Side-chain preferences of a minibinder against ribosomal protein S10

The binder covers a patch of ribosomal protein S10 from Heterosigma akashiwo where aromatic and aliphatic side chains, mostly on helices, are bordered by loops and charged groups. All structures and binding effects described here are computational predictions, with no experimental measurement behind them.

The target sequence is: MQCRISIESFCVKSINHFVQHLEWFLNSKTMVHSTFKNFWSVKVVYLPTLKKKHTLLKSPHVNKTAREQFEVRIYKRLICIDTCVPLKKQSFLRIIYSLQKLLTTKSYNKFMRSKINIFI

The starting design, an 83-residue minibinder, is: HEGRRLIRELRSLIRRLRRLLRRFKRASKEEKREIKEELEEVLEEAYKVLEEAKRAGADVKELRRDLSNIAVSIHIEVVEAED

Backbone model:
């Protein structure tokens, strides 16, 4: 079973915080986890940054040296989570739902867009 | 035979894990700490018995799956209780 989480944001710090929290959750820094870290294989893929340039025209008489152009950078990551042990479909879905809950409770939504694809 | 005895023991440990998890869900925050320690100990013992049964030639595929599923449930409940 596999889960792919596509995340994108103009804030690299938000992406890094989410990835760290996801790895903490799956690496079982909790007490029940002597074997739990072996349940998952987590890979983080760095996707090409999307760069968009925008030109703002104020007036045909405006001084061109005032810099009417700016660039927006959208950073992208793909997180692949594979199961390494036999699990029921429902147990895998529970883990993924818990990860979605982390996304909503940490205010990441202000700075990130995410899409989750689950492969059973 | 040795494999059958180990399988019976493993099933008993899994049932105990399920009971402990139900107690954990109902427990106060202080009681959860003690139950968490017992869950961890029983879970570790269950994996030891599973490996012994495997070495004895028993088919452990179903019970490995059951044990992995309860371990996931325990992890979720423990993490949520600490938030």
């Amino acid at each position: 079973m596999q889960c792919r989480i596509s995340i994108e944001s103009f804030c690299v710090k938000s992406i890094n915080h989410f990835v760290q929290h996801l790895e903490w959750f799956l690496n079982s820094k909790t007490m029940v986890h002597s074997t739990f870290k072996n349940f998952w294989s987590v890979k983080v893929v760095y996707l090409p940054t999307l760069k968009k340039k925008h030109t703002l025209l104020k007036s045909p008489h405006v001084n061109k040296t005032a810099r009417e152009q700016f660039e927006v950078r959208i950073y992208k990551r793909l997180i692949c989570i594979d199961t390494c042990v036999p699990l029921k479909k429902q147990s895998f879905l529970r883990i993924i739902y818990s990860l979605q809950k982390l996304l909503t409770t940490k205010s990441y939504n202000k700075f990130m867009r995410s899409k989750i694809n689950i492969f059973i | 035979h040795e494999g059958r005895r180990l399988i019976r023991e493993l099933r008993s440990l899994i049932r105990r894990l399920r009971r402990l998890l139900r107690r954990f869900k109902r427990a106060s925050k202080e009681e959860k700490r003690e139950i968490k320690e017992e869950l961890e100990e029983v879970l570790e013992e269950a994996y030891k018995v599973l490996e012994e049964a495997k070495r004895a030639g028993a088919d452990v595929k179903e019970l490995r799956r059951d044990l992995s599923n309860i371990a996931v449930s325990i992890h979720i409940e423990v993490v949520e209780a600490e938030d």

The binder's third helix makes most of the contacts, with help from its second. Each candidate alters the best design so far and is compared with it.

The first candidate changes arginine 65 to threonine and serine 68 to asparagine, and the prediction is that binding is sharply up. Arg65 lies against target Leu87 and Lys88, whereas threonine touches only Leu87. Asn68 keeps serine's contact with target Phe39, reaches Val85 and hydrogen-bonds to the backbone of Pro86. Both the new bond and the removal of a positive charge beside a lysine could help, but their effects cannot be separated. Both changes are carried forward.

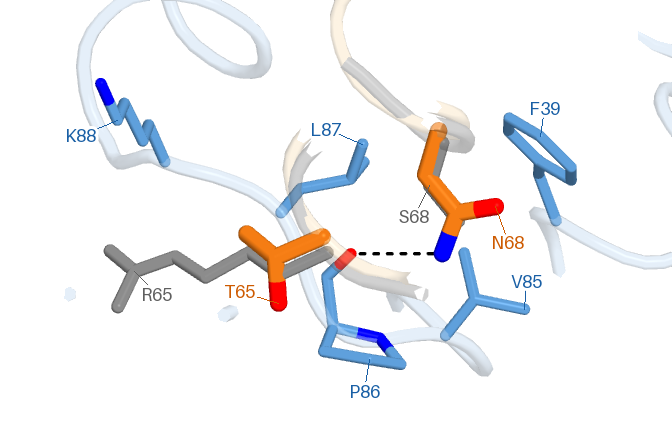
Arginine 65 to threonine and serine 68 to asparagine near target Phe39 and Val85 to Lys88, with old side chains gray, new ones orange and target residues blue. Each close-up shows one of several predicted models, with close polar atoms joined by dashes; the text counts only contacts that most of the models share.

Changing isoleucine 74 to valine may leave the binder about equally potent, according to the prediction. Ile74 has no stable partner in the current model, and valine's contact with target Met31 brings no evident benefit. Isoleucine stays.

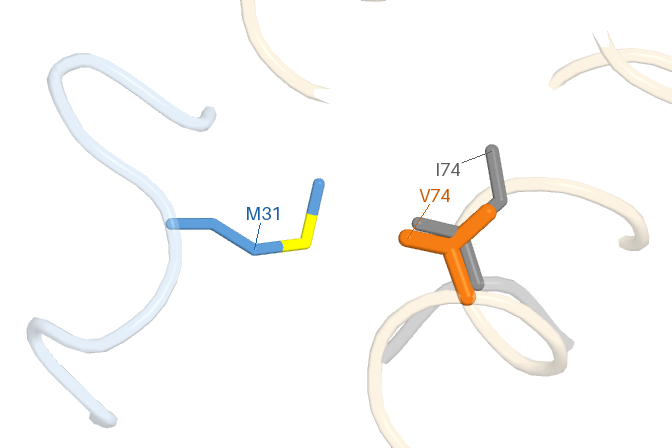
Isoleucine 74 to valine, beside target Met31.

The isoleucine 76 to glutamine variant is predicted to lose much of its affinity. Ile76 rests against target Arg94, Ile95 and Ser98, while the variant cannot be placed reliably on the target. A polar amide is probably a poor substitute for hydrocarbon against Ile95, and the change is dropped.

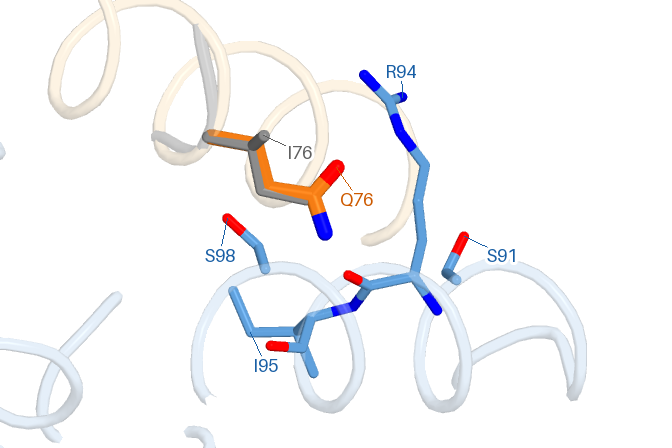
Isoleucine 76 to glutamine, overlaid on the earlier pose near target Arg94, Ile95 and Ser98.

Changing glutamate 80 to arginine leaves predicted affinity essentially unchanged. Glutamate hydrogen-bonds to target Ser98 and forms a salt bridge with Lys101, whereas arginine finds no lasting partner. These links may be worth little because water competes for them at the interface's edge. Glutamate is retained.

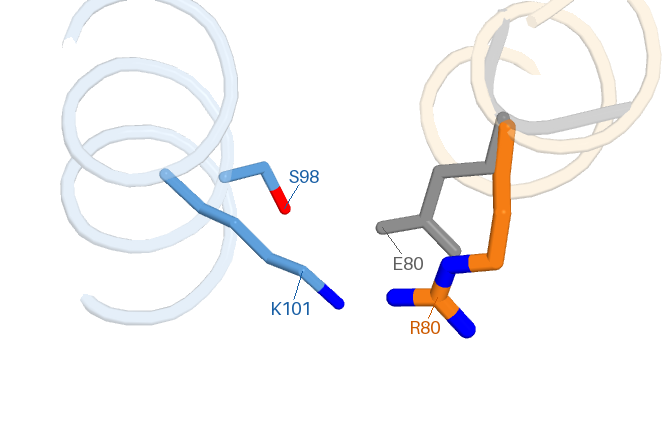
Glutamate 80 to arginine, near target Ser98 and Lys101.

For glutamate 40 to histidine, in the second helix, computed binding is flat. Glutamate only grazes target Val32, while histidine lies against it and hydrogen-bonds to its backbone; binder Val78 also meets Val32. The added contacts yield no clear gain, and the change is not kept.

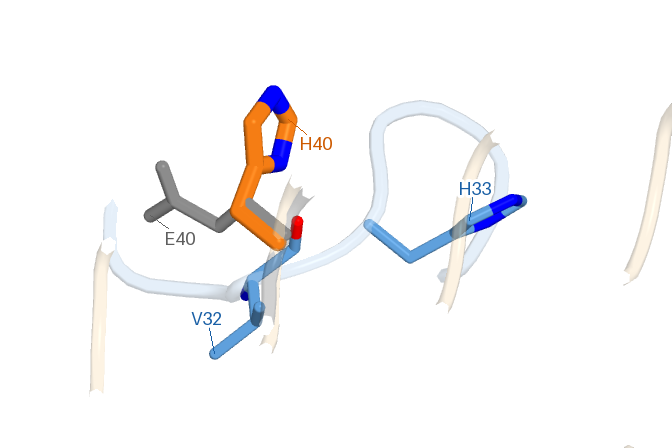
Glutamate 40 to histidine, beside target Val32 and His33.

Changing alanine 71 to histidine is expected to make the binder more potent. Alanine reaches only target Phe39, but the histidine ring also meets His33, Thr35 and Phe36. It appears to fill spare room with a moderately sized ring suited to both aromatic and polar neighbors. This candidate becomes the best design so far.

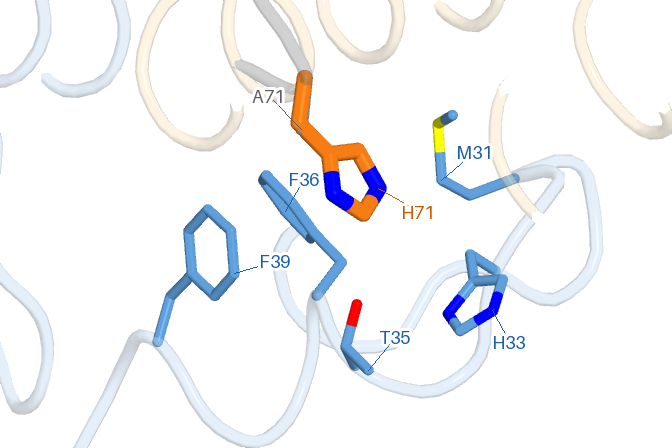
Alanine 71 to histidine, among target His33, Thr35, Phe36 and Phe39.

The candidate combining valine 72 to tryptophan with isoleucine 76 to glutamine loses a great deal of predicted affinity. Val72 nestles among target Phe39, Trp40, Leu87, Ser91 and Ile95, next to the surface Ile76 covers, and the variant has no dependable bound position. Tryptophan may crowd this pocket, but glutamine alone already causes a large loss. Neither is adopted.

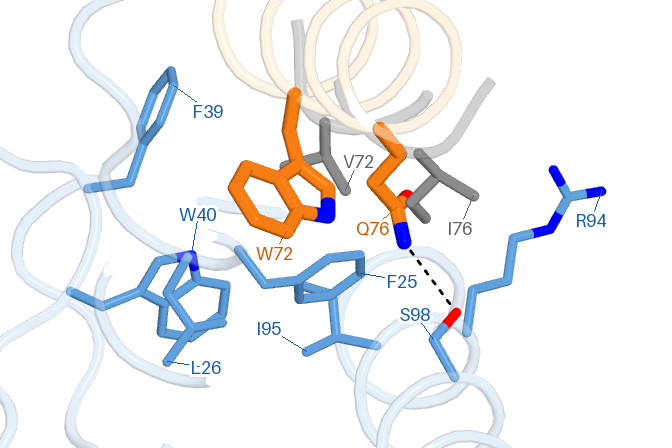
Valine 72 to tryptophan and isoleucine 76 to glutamine, near target Phe39, Trp40, Arg94 and Ile95.

Changing leucine 43 to isoleucine leaves modelled affinity much as it was. Leucine touches target Val32 and His33, and its isomer only His33, suggesting some latitude in side-chain shape here. Leucine remains.

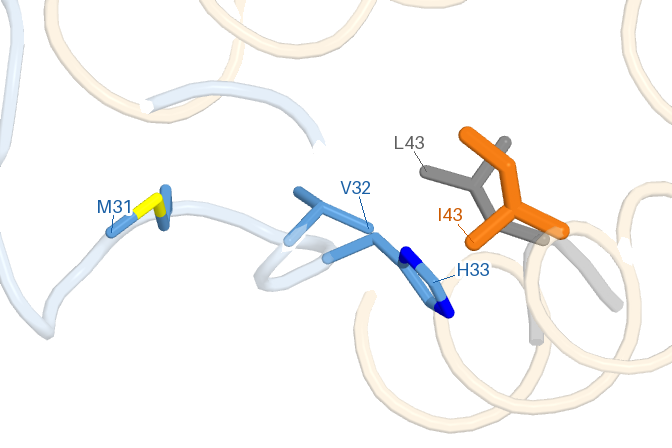
Leucine 43 to isoleucine, beside target Val32 and His33.

With glutamate 44 changed to histidine, predicted binding is level. Both residues hydrogen-bond to target His33, and the new ring's additional packing against it seems to add little. The change is set aside.

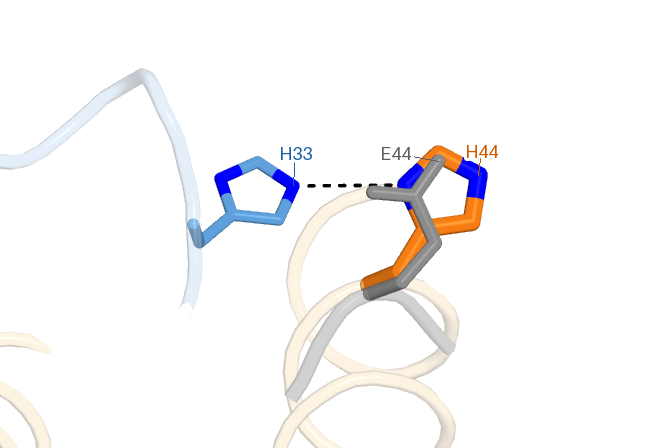
Glutamate 44 to histidine, facing target His33.

Changing valine 79 to tyrosine may render the binder more potent, on the computed comparison. Tyrosine preserves valine's contacts with target Trp24 and Phe25 and adds a hydrogen bond to His21, although binder Ile76 loses touch with Ser98. A long aromatic side chain with a polar tip plausibly suits two rings with a histidine beyond them. Tyr79 joins the best design so far.

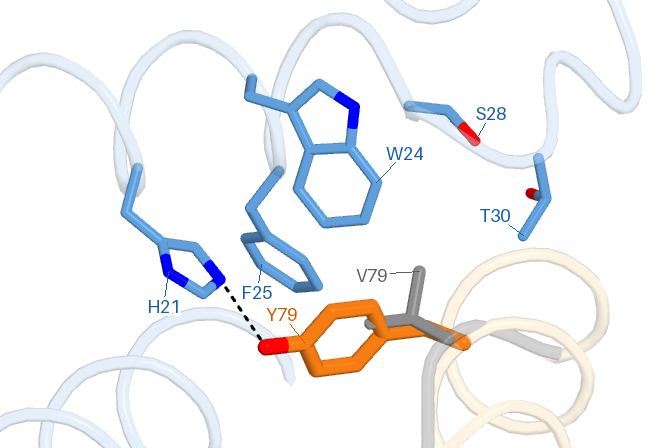
Valine 79 to tyrosine, near target His21, Trp24 and Phe25.

The histidine 71 to tryptophan variant suffers a large loss of predicted affinity. Tryptophan keeps target Phe39 and reaches Ser28, but gives up His33, Thr35 and Phe36. Binder His75 also loses Phe36, and Leu43 and Thr65 lose contacts, while Glu40 and Ile74 gain others around target Met31. This rearrangement suggests that the space accommodating histidine is too small for a double ring. His71 stays.

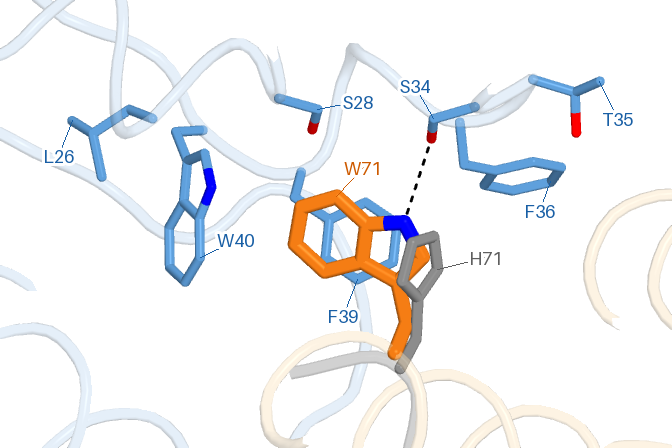
Histidine 71 to tryptophan, near target Ser28, Thr35, Phe36 and Phe39.

Changing tyrosine 79 to tryptophan has little effect on predicted affinity. The hydrogen bond to target His21 disappears, but tryptophan lies against His21, Trp24, Phe25 and Met31. Broader packing may compensate for the bond. Tyrosine is retained.

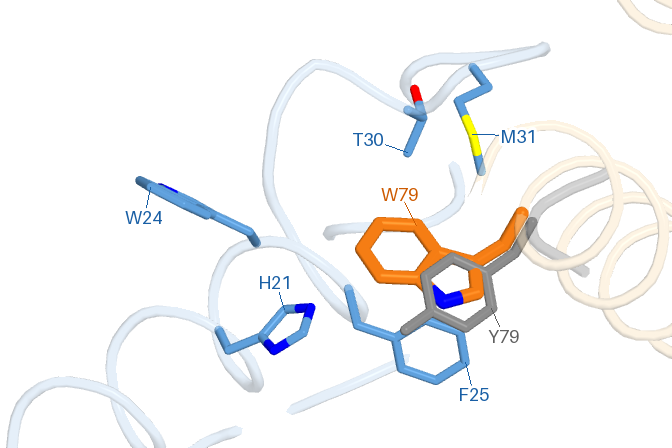
Tyrosine 79 to tryptophan, among target His21, Trp24, Phe25 and Met31.

For glutamate 82 to phenylalanine, the forecast is flat binding. Neither side chain engages the target consistently, so this position near the binder's end seems to lie outside the interface. The change is not taken up.

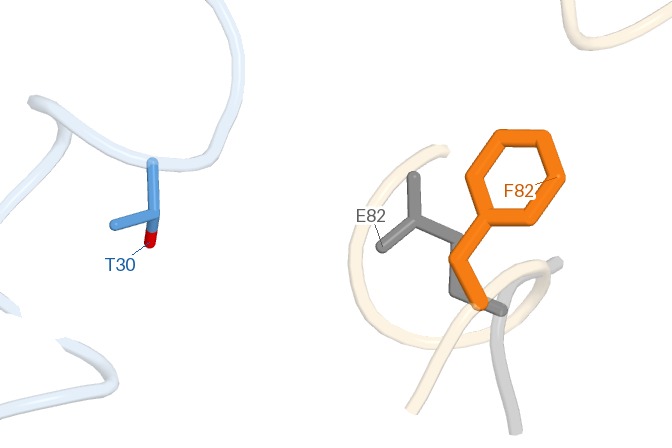
Glutamate 82 to phenylalanine, with target Thr30.

Changing histidine 75 to tryptophan is predicted to make the binder far less potent. Tryptophan retains histidine's hydrogen bond to the backbone of target Phe25 and its contacts with Phe25, Ser28 and Phe36, and adds Thr30. Elsewhere, binder Glu40 gains target Met31, while His71 loses Thr35 and Val78 loses Val32. The extra bulk may disturb its neighbors, though these contacts hardly explain so large a loss. His75 stays.

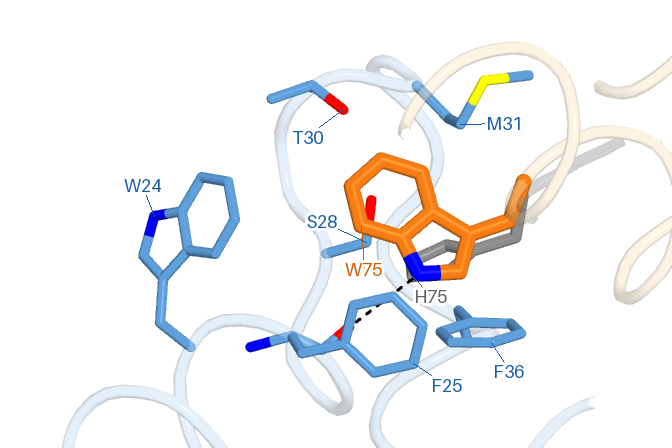
Histidine 75 to tryptophan, near target Phe25, Ser28, Thr30 and Phe36.

The tyrosine 79 to phenylalanine variant loses affinity in the prediction. The residue leaves target His21, Trp24 and Phe25 for Thr30, with a backbone hydrogen bond to Lys29, and binder Glu40, Leu43 and Val78 each shed a contact. Since tyrosine and tryptophan both reach His21, an aromatic ring here may need their extra length or polar group to settle in place. Tyrosine remains.

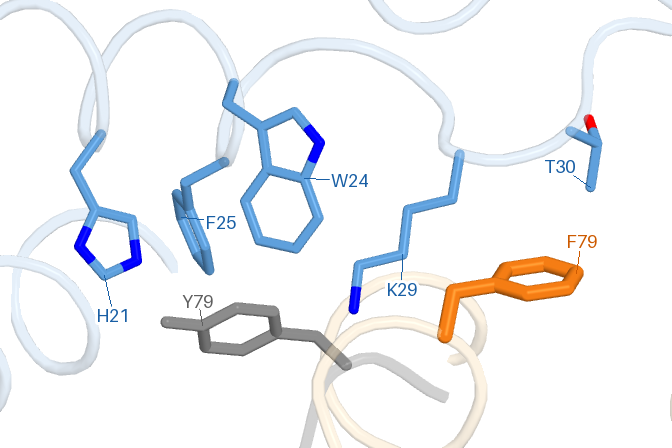
Tyrosine 79 to phenylalanine, with target His21, Trp24, Phe25, Lys29 and Thr30.

Changing glutamate 80 to aspartate leaves expected affinity about the same. The shorter acid only brushes target Lys101 instead of forming a salt bridge, and binder Val78 picks up Met31. As with arginine, the bridge appears dispensable. The change is not kept.

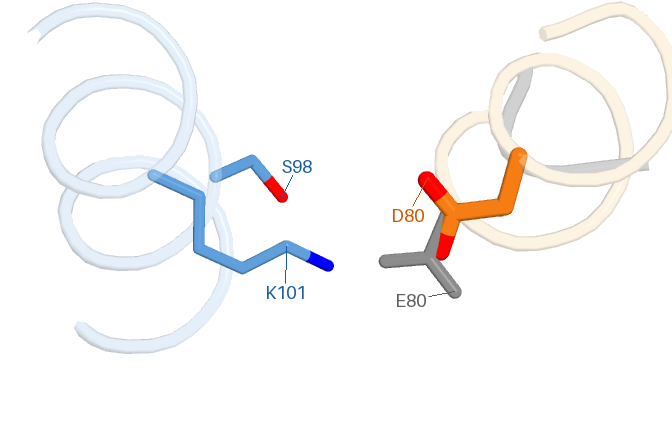
Glutamate 80 to aspartate, near target Ser98 and Lys101.

With glutamate 44 to isoleucine and valine 72 to proline together, computed binding is steeply down. Glu44 normally hydrogen-bonds to target His33 and Val72 fills the pocket, now including Phe36, but no credible complex emerges for the variant. Isoleucine cannot make that bond and proline tends to break helices, so either could contribute. Both are discarded.

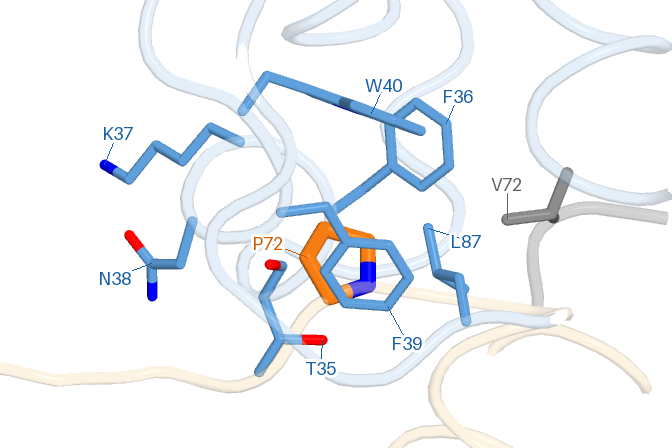
Valine 72 to proline, overlaid on the earlier pose near target Phe36, Phe39, Trp40 and Leu87.

Changing valine 72 to tyrosine and glutamate 77 to glutamine is expected to leave the binder much less potent. Its placement again becomes uncertain. Tyrosine could overfill valine's pocket, and neutral glutamine cannot reproduce the salt bridge from Glu77 to target Arg94, but the responsibility cannot be apportioned. Neither is carried forward.

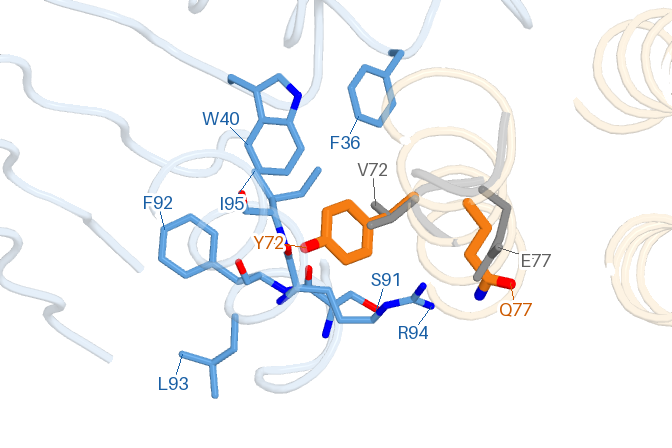
Valine 72 to tyrosine and glutamate 77 to glutamine, overlaid on the earlier pose near target Phe36, Trp40, Arg94 and Ile95.

The threonine 65 to valine variant keeps its predicted affinity. In this model both similarly shaped residues rest on target Pro86, suggesting that the hydroxyl is unimportant. Threonine stays.

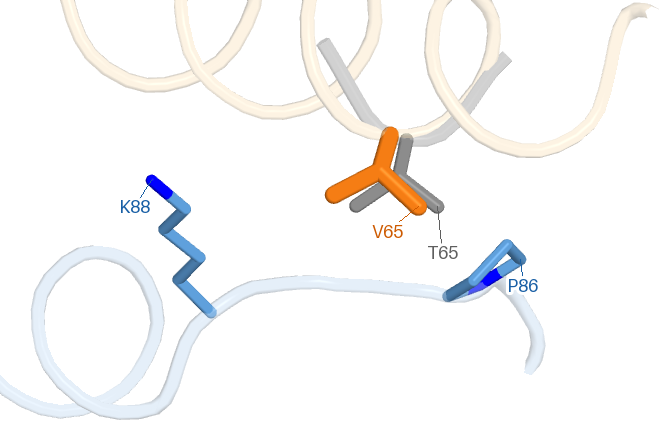
Threonine 65 to valine, near target Pro86 and Lys88.

The best design overall carries Thr65, Asn68, His71 and Tyr79. It is predicted to bind far better than the starting design, with a confidently modelled interface.

Its sequence is: HEGRRLIRELRSLIRRLRRLLRRFKRASKEEKREIKEELEEVLEEAYKVLEEAKRAGADVKELRTDLNNIHVSIHIEVYEAED

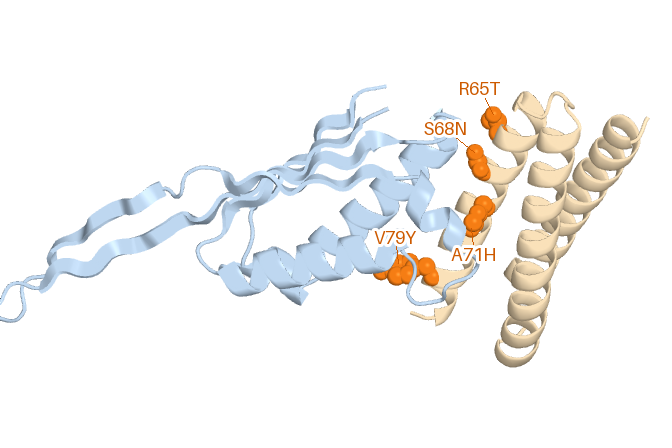
The final complex, with the target pale blue, the binder pale orange and side chains that differ from the start as orange spheres.

The predictions favor a third helix with a compact hydrophobic center. Binder Ile76 supplies a nonpolar side chain against target Ile95, and Val72 fits the pocket around Phe36, Phe39 and Trp40, although its replacements are tested only in pairs. Histidine is favored over tryptophan at binder position 71, beside target His33 and Phe39, and at 75, against Phe25. Binder position 79 does best with tyrosine or tryptophan spanning target His21, Trp24 and Phe25.

Along the target loop around Pro86, the predictions favor binder Asn68 together with threonine or valine at 65. Binder Asn69, Ser73 and Glu77 provide polar links to target Lys88, Ser91 and Arg94, whose individual worth is untested. The single changes tried at binder positions 40, 43, 44, 74, 80 and 82 matter little. The choices to avoid are glutamine at 76, tryptophan at 71 or 75, phenylalanine at 79 and, less certainly, a bulky ring or proline at 72.